# A nanobody against a leafhopper peptidoglycan-recognition protein

The target was peptidoglycan-recognition protein 1-like from Macrosteles quadrilineatus, possibly just one domain of it.

Target sequence: MYRTLSTQPEKASVVSRAEWGAVEHTGNKPIRHPIIYVFLTINSHAPRCANKEECSRILRDMQDRDMKDGCTDIKYNFLIGDDGTIYEGRGWNFRPHHLDQFPSMDGQMLDFACIGNFRKELRPDAMYDAQWKLLNLGIELKYLAKHAHYW

Starting nanobody (VHH, 124 residues): QVKLEESGGGLVQAGGSLRLSCAASERTVSRYAMAWFRQAPGAEREFVAVIYSSGRRTYYADSVKGRFTISRDNAKVTVYLQMNNLKREDTAVYFCAVSKKRFPTSYKENYDYWGQGTQVTVSS

The predicted pose of the binder on its target:
């Protein structure tokens, strides 16, 4: 087994849907790889959370809210807590809820969210670090195009 | 249109230090991320470090973390790479790069403008 030399950034670890207690989606549509459009949602309309236990509870509440509002699943592909922990939402293989706003993107869009509302606050350093790690991981795993457009 | 000019390369003994500089021709570069990449003979160009426009956010390749420091002077539209405790493995041509993306990654395809490079040679 060959390992990449330490010239690569530290890889992100992702808390799975099973770990945070997600329920099954009701009709997520597949994404088309490679992903070429990336959105960052800085207002997820949820409280901030500082650790895995707290964030997992909030994610279960967010999923319940979103599904009661008519979505097939939690709205976002990945979510990031205050401590920089990354949580699997819809993941790399399913379209985010926002596709209706951007029909010309041919299902090649990813949406990830910071848990909380950062429209008027700076995100913690750990969230920026997690964003860096997640984007690099997506390219390494060939889900995300190297020339992706970031909004 | 944007021109990048690296300087400060040279020959240095292992354990030594060098400081690289890269000046940009356009003041608009002060709003963009600036980075250093390097290329050893026969190898692909690899990421070394990036500094975002505010100067607050920096990221490093694991191989240089703790030894190299990237910084910028937006008034001079210049990025620096302070290289300490140099090793033979650091021998390469070092390239300055600029990305117009908000959040460029460590992948060279995220970078729009490139300098000509400056040689760093670390002797035993």
């Amino acid at each position: 087994m060959y390992r990449t030399l330490s010239t690569q950034p530290e890889k992100a670890s992702v808390v799975s849907r099973a770990e945070w207690g997600a329920v099954e989606h009701t009709g997520n549509k597949p994404i088309r790889h490679p992903i070429i459009y990336v959105f960052l949602t800085i207002n997820s309309h949820a409280p901030r959370c500082a650790n895995k236990e707290e964030c997992s509870r909030i994610l279960r509440d967010m999923q319940d809210r979103d599904m009661k509002d008519g979505c097939t699943d939690i709205k976002y592909n990945f979510l990031i807590g205050d401590d920089g922990t990354i949580y699997e939402g819809r993941g790399w293989n399913f379209r985010p809820h926002h596709l209706d706003q951007f029909p010309s993107m041919d299902g090649q869009m990813l949406d990830f969210a910071c848990i909380g509302n950062f429209r008027k606050e700076l995100r913690p350093d750990a969230m920026y670090d997690a964003q860096w790690k997640l984007l690099n991981l997506g390219i390494e795993l060939k889900y995300l195009a190297k020339h992706a457009h970031y909004w | 249109q944007v021109k990048l000019e690296e300087s400060g390369g040279g020959l240095v003994q292992a354990g030594g230090s060098l400081r690289l500089s890269c000046a940009a021709s356009e003041r608009t570069v002060s709003r963009y991320a600036m980075a250093w990449f390097r290329q050893a003979p026969g190898a692909e160009r690899e990421f070394v470090a990036v500094i975002y426009s505010s100067g607050r956010r920096t990221y490093y390749a694991d191989s240089v973390k703790g030894r190299f420091t990237i910084s910028r002077d937006n008034a001079k539209v210049t990025v620096y790479l302070q290289m300490n405790n140099l090793k033979r493995e650091d021998t390469a041509v070092y390239f300055c790069a600029v990305s117009k993306k908000r959040f460029p990654t460590s992948y060279k395809e995220n970078y729009d403008y490139w300098g000509q490079g400056t040689q760093v040679t670390v002797s035993s």

Residues are numbered sequentially along each chain, without an antibody numbering scheme. The site centred on a helical stretch of the target from D125 to E140, with acidic D125 and D129 at one end and Y128, W132, L135 and I139 offering hydrophobic surface. The target's K146 to Y150 loop lay alongside.

In the starting model, the nanobody's framework F47 and CDR2 V50 rested against the target's W132. CDR2 residues R56, R57 and Y59 faced the acidic end, while CDR3 followed the helix and reached the loop.

Nothing here was measured: the structures were predicted, and every effect on binding was judged from how a model rated the interface. Each candidate was built on the best design so far, called the template, and compared with it.

## Along the target's helix and neighbouring loop

The first candidate combined S106A, Y107F and N110S in CDR3, and it ranked higher. All three swaps trimmed polar chemistry. A106 gave up serine's side-chain hydrogen bond to the target's N136 but kept the backbone one, and still sat against W132. F107 retained the tyrosine's contacts with the target's I139 and K146 and added N136 and E140. S110 only grazed K146, whose backbone the asparagine had hydrogen bonded.

Elsewhere, the binder's F103 reached the target's Y150, and its R57 stopped lying against D125 while keeping the salt bridge. Closer nonpolar packing may have outweighed the lost hydrogen bonds, but no single swap could be credited. This candidate became the template.

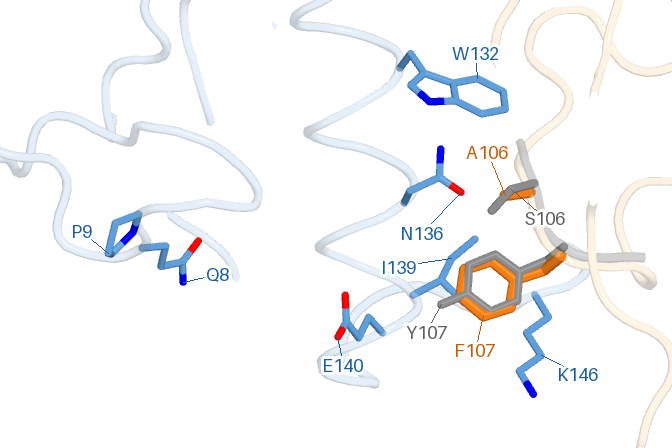
Y107F and S106A near the target's W132, N136, I139, E140 and K146, with old side chains in gray, new ones in orange and target residues in blue. Throughout, dashed lines are the polar contacts of just the one model drawn; the text goes by what most predictions agree on, which may be fewer bonds.

Next came R57K and Y59F in CDR2 with F103L in CDR3, a set that ranked lower. K57 stayed against the target's Y128, but its salt bridge went to D129 instead of D125. F59 still covered the target's D129 and W132, yet without a hydroxyl it could not hydrogen bond to D129 or the Y128 backbone. The smaller L103 held on to the target's L135 and Y150 and lost L40 and Q131. Any of these could have contributed, and none was kept.

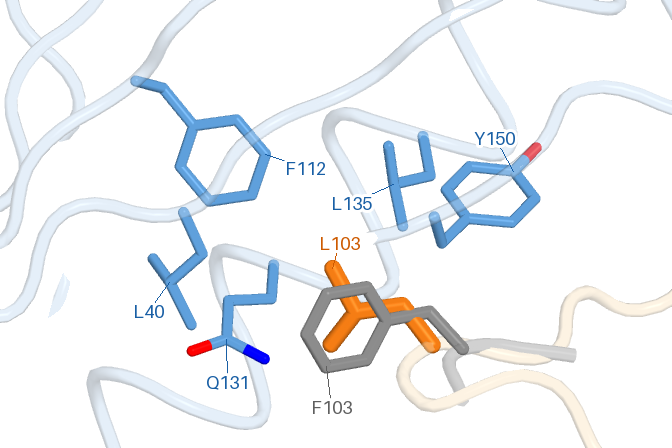
F103L with the target's L40, Q131, L135 and Y150.

T105R, in CDR3, ranked far lower. The threonine had rested on the target's I139, and with arginine the model could not place the nanobody reliably, so there were no new contacts to interpret. A long, charged side chain probably had too little room against this hydrophobic part of the helix.

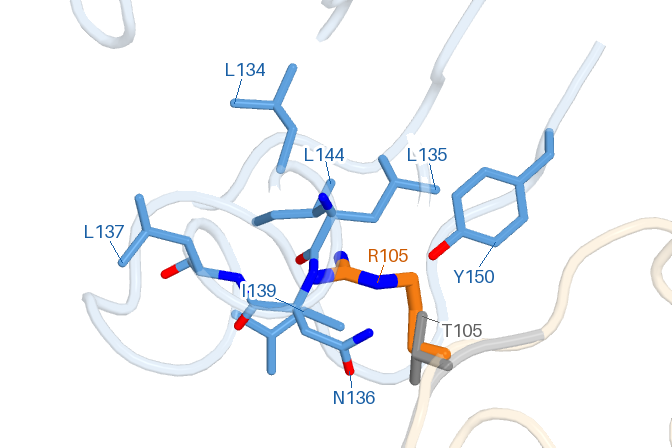
T105R, laid onto the template's pose, near the target's L135, N136, I139 and Y150.

Swapping CDR3's glutamate for serine, E109S, also put the candidate far below the template. The glutamate had lain against the target's K146. Serine kept that contact and even added a hydrogen bond to the lysine's backbone, so the contacts alone did not explain the drop. One possibility was that a negative charge beside the lysine mattered, even without a modelled salt bridge.

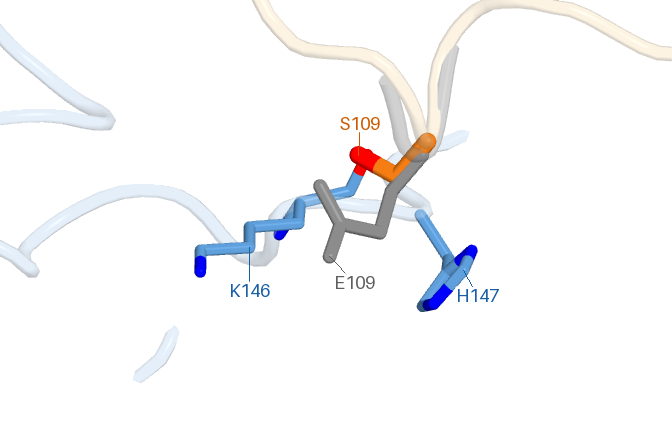
E109S beside the target's K146 and H147.

A candidate carrying R102K, F103W and F107L, all in CDR3, ranked far lower, and its pose shifted. R102 had touched the target's W151 and hydrogen bonded to its backbone, whereas K102 found no steady partner. W103 met the same target residues as the phenylalanine: L40, Q131, L135 and Y150. L107 kept the target's I139 and K146 but no longer reached N136 or E140. A bulkier ring at 103 or the missing ring at 107 might have disturbed how the loop sat, though the effects could not be separated.

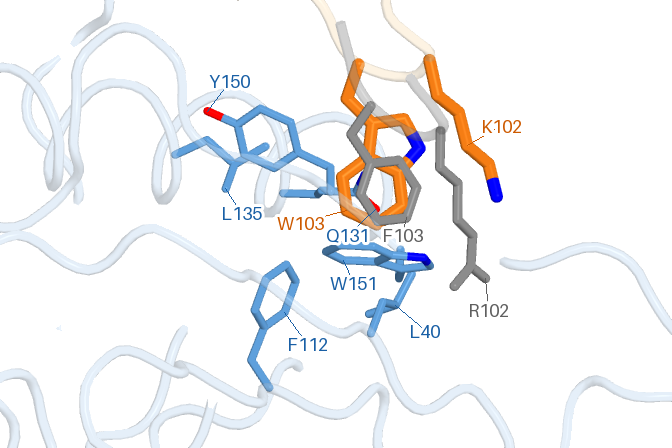
F103W and R102K with the target's L40, Q131, L135, Y150 and W151.

## CDR2 and the acidic end of the helix

R57Y ranked about level with the template, which stayed in place. Arginine had formed a salt bridge with the target's D125 and leaned on Y128. Tyrosine touched both residues and replaced the salt bridge with a hydrogen bond to D125. This suggested that position 57 did not need a positive charge, provided it could still offer a hydrogen bond and a flat surface.

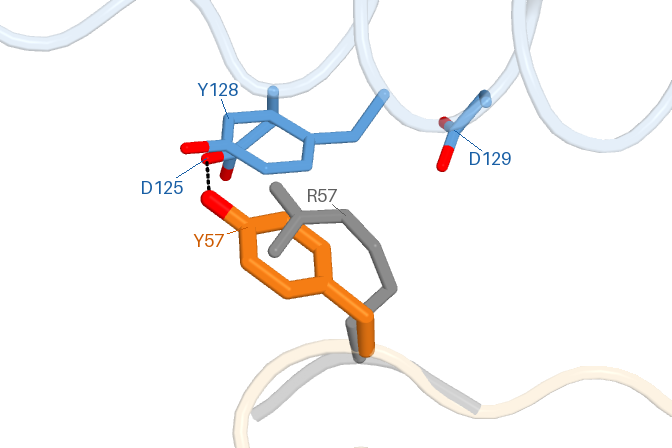
R57Y near the target's D125, Y128 and D129, with the old binder laid onto the new pose.

With Y59I, the candidate ranked far lower. The tyrosine had done two jobs: its ring lay against the target's D129 and W132, and it hydrogen bonded to D129 and the backbone of Y128. Isoleucine kept only the W132 contact. A short, branched hydrocarbon could neither span that distance nor satisfy the polar groups, which likely explained the loss. The earlier set containing Y59F had lost the same hydrogen bonds.

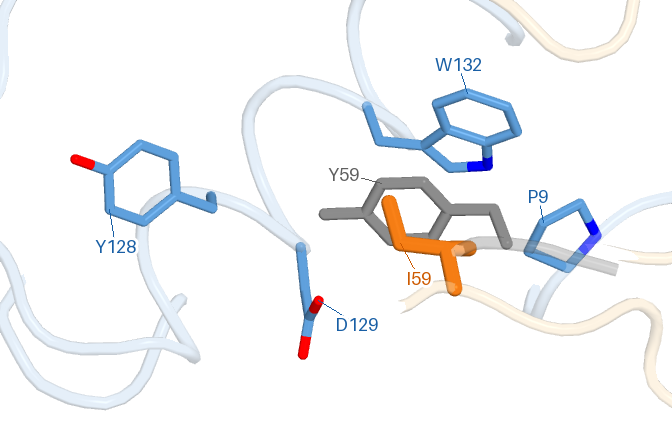
Y59I with the target's Y128, D129 and W132.

## CDR3 between the target's I139 and Y150

F107K ranked far lower than the template. Phenylalanine had spread across the target's N136, I139, E140 and K146, while lysine touched only I139 and made no salt bridge with the nearby E140. A flexible chain was probably a poor substitute for a broad ring, and its positive charge may have been unwelcome near the target's own K146.

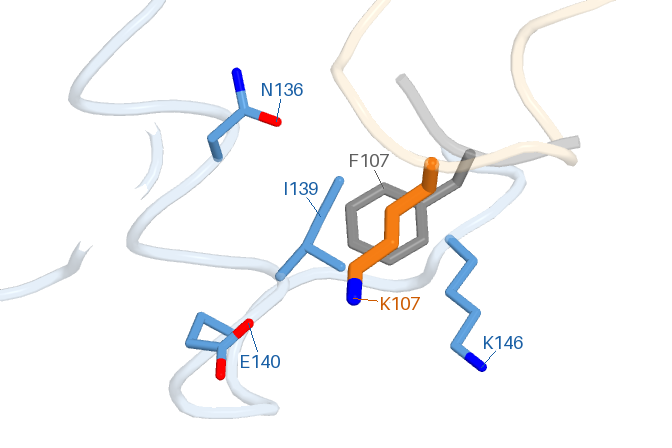
F107K among the target's N136, I139, E140 and K146.

The S110E candidate ranked lower. Where serine had only brushed the target's K146, glutamate formed a hydrogen bond to Y150. The binder's E109 also gained a salt bridge with K146, and its T105 picked up the target's L135 and N136. These gains did not account for the result. Fitting a longer, charged side chain at the edge of the interface may have carried a cost that the contacts did not show.

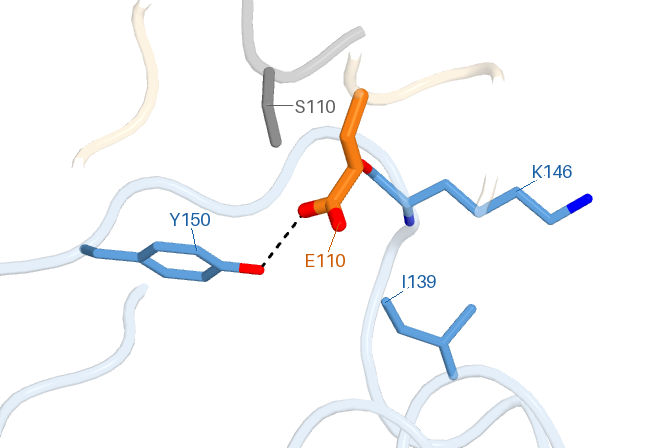
S110E near the target's I139, K146 and Y150.

E109H ranked lower too. Histidine lay against the target's K146 just as glutamate had, so the partner was unchanged. As with serine at this position, the negative charge was gone, which again pointed toward an electrostatic role for the glutamate.

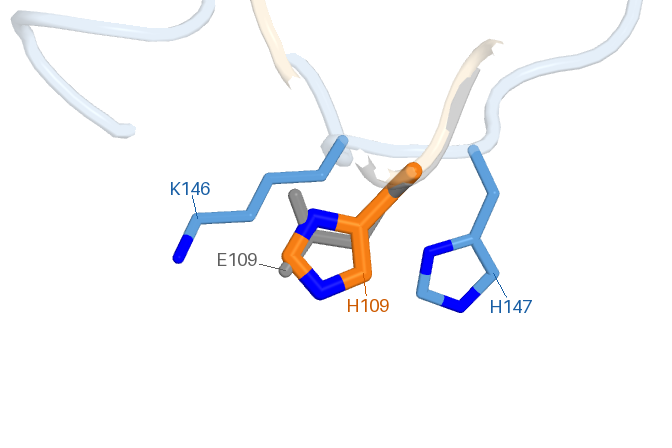
E109H beside the target's K146 and H147.

S110R dropped the candidate far down the ranking. Arginine reached well beyond serine's slight contact with the target's K146, hydrogen bonding to the backbone of A148 and lying against Y150. Once again the new contacts gave no reason for the loss. Since both an acid and a base had fared worse than serine, size or the cost of partly burying a charge seemed a likelier cause than the sign of that charge.

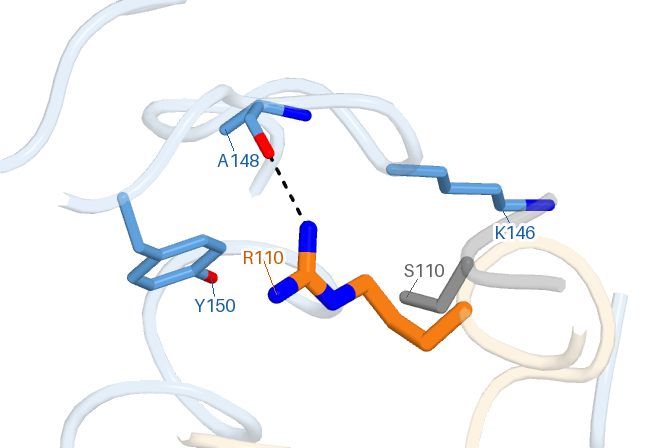
S110R with the target's K146, A148 and Y150.

P104R ranked far lower, and the model gave no trustworthy arrangement of the complex. The proline had made only glancing contact with the target's W132. Proline restricts the backbone, however, so it may have been holding CDR3 in shape between F103 and T105. Arginine would have removed that restraint while adding bulk and charge close to the target's helix, and either change could have been responsible.

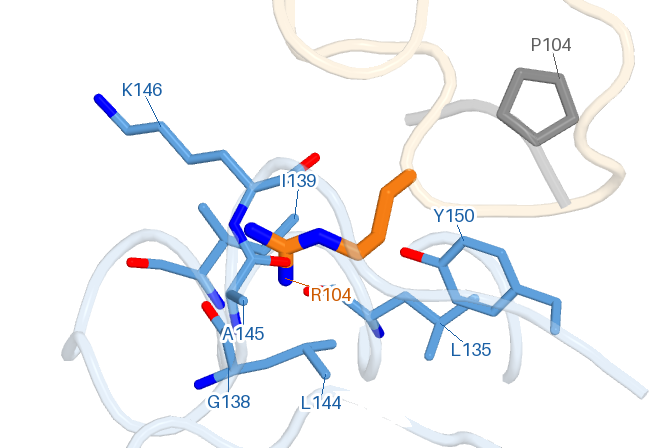
P104R, laid onto the template's pose, near the target's L135, I139, L144 and Y150.

## Both binder loops across the helical face

Back in CDR2, R57H ranked higher and became the new template. Histidine kept the contact with the target's Y128 and hydrogen bonded to D125 in place of arginine's salt bridge. The binder's F103, meanwhile, lost touch with the target's Y150. Tyrosine had offered similar interactions at 57 without a gain, so the hydrogen bond alone was not the explanation. The more compact ring may simply have fitted better between D125 and Y128.

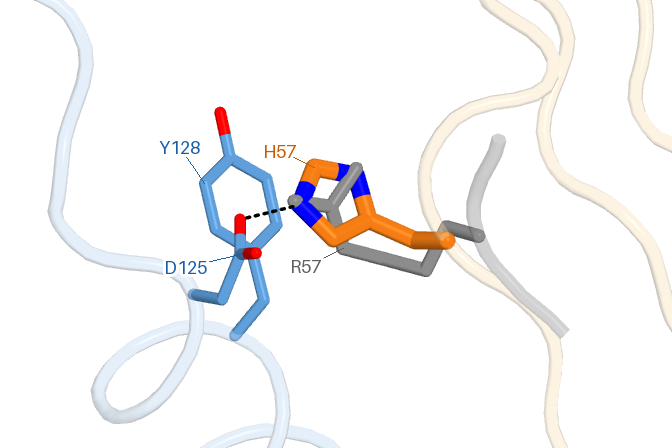
R57H with the target's D125 and Y128.

V50Y and Y59L in CDR2, together with T105D in CDR3, ranked far lower and left the binding pose uncertain. In the template, V50 and Y59 had both touched the target's W132, and T105 had touched I139. Tyrosine at 50 could have crowded the tryptophan, leucine could not make Y59's hydrogen bonds, and aspartate would have put a charge against hydrophobic surface. Each was plausible, but this candidate could not distinguish them.

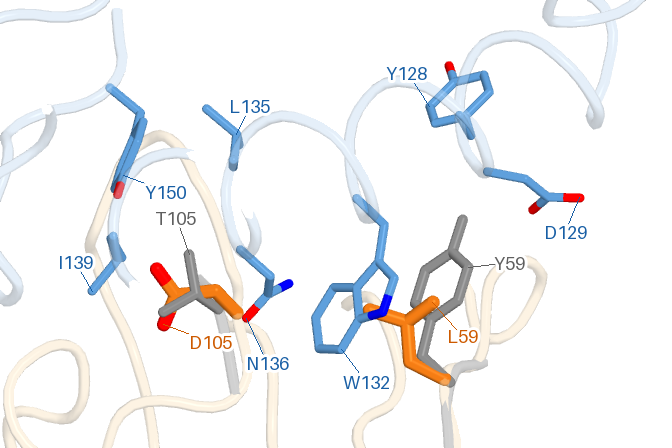
T105D and Y59L, laid onto the template's pose, with the target's Y128, D129, W132, L135 and I139.

E109Y sent the candidate far below the template and shifted the pose. In this template the glutamate touched the target's K146 and H147, and tyrosine kept only K146. The binder's F107 also came away from K146, while its T105 gained the target's N136. Small, medium and large replacements had now all ranked lower at 109, so the missing negative charge remained the simplest shared explanation, with tyrosine's bulk perhaps adding to it.

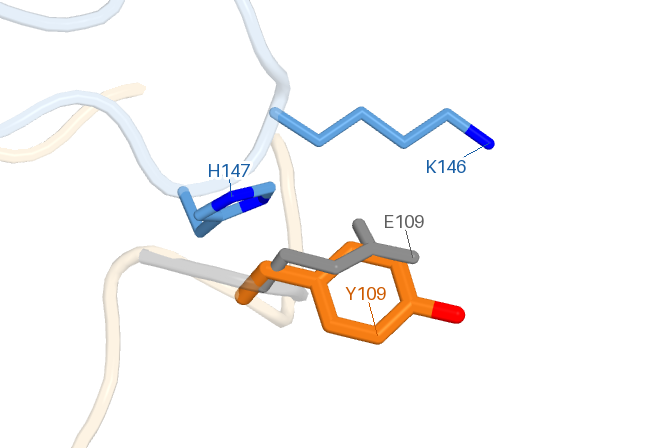
E109Y beside the target's K146 and H147.

R102K on its own left the ranking essentially unchanged and was not carried forward. In this template the arginine had no lasting contact with the target, and neither did the lysine. That suggested the swap had not been the main problem in the earlier set with F103W and F107L, although R102 had touched the target's W151 in that older template.

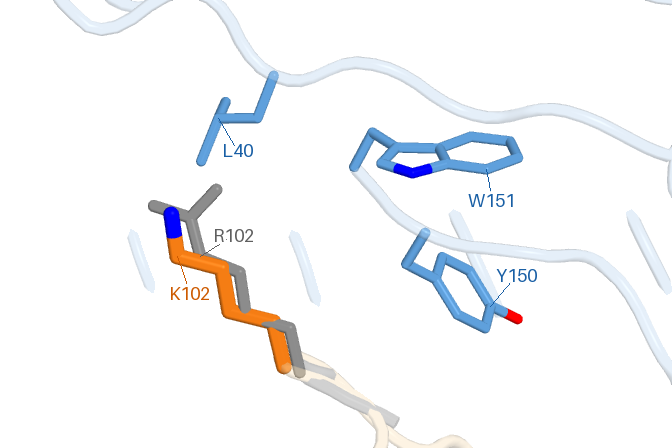
R102K near the target's L40, Y150 and W151.

T105S ranked higher, and the swap was kept. Removing threonine's methyl group moved this residue's contact from the target's I139 to L135. Changes spread through the interface. The binder's Y59 gained a hydrogen bond to the target's D129 backbone, and F103 regained the target's Y150. The binder's K101 moved from Y150 to H149, while F107 let go of K146. The smaller side chain may have let CDR3 settle more comfortably against the helix, consistent with the poor results for arginine and for the set containing aspartate at 105.

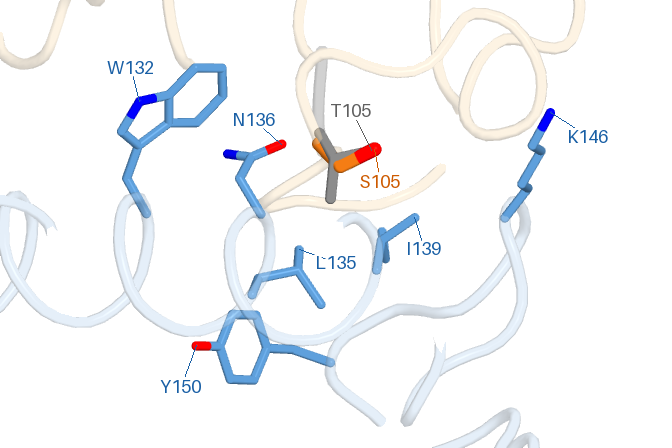
T105S among the target's W132, L135, N136, I139 and Y150.

## The complete interface

That candidate was the best overall. It carried R57H, T105S, S106A, Y107F and N110S, ranked far higher than the starting nanobody, and had a confidently predicted interface.

Final sequence: QVKLEESGGGLVQAGGSLRLSCAASERTVSRYAMAWFRQAPGAEREFVAVIYSSGRHTYYADSVKGRFTISRDNAKVTVYLQMNNLKREDTAVYFCAVSKKRFPSAFKESYDYWGQGTQVTVSS

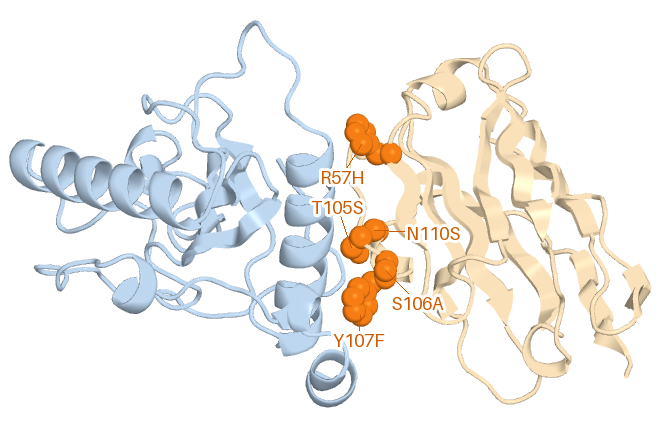
The whole final complex, with the target in pale blue, the binder in pale orange and the side chains that differ from the start as orange spheres.

## What this target wants from a binder

The predictions favored nonpolar cover for the target's W132, supplied by the binder's F47, V50, Y59 and A106. Those at 47 and 50 were never varied alone, so their role was inferred from contacts. At the acidic end, the preferred arrangement was a compact hydrogen-bonding ring, H57, against the target's D125 and Y128, with Y59 providing both ring packing and hydrogen bonds around D129.

In CDR3, the predictions favored proline at 104 and small residues at 105 and 106, where serine met the target's L135 and alanine's backbone bonded to N136. Phenylalanines flanked these, with F103 against the target's Y128 and Y150 and F107 against I139, although 103 was only changed in combinations. Position 109 did best as glutamate beside the target's K146 and H147, and 110 as a small, neutral serine. Position 102 accepted either arginine or lysine.

The changes to avoid were an aliphatic residue at 59, loss of the acid at 109, and long, charged side chains at 104, 105, 107 or 110. Extra hydrogen bonds to the target's K146 to Y150 loop repeatedly came with lower rankings, so a new contact there was not enough to improve predicted binding.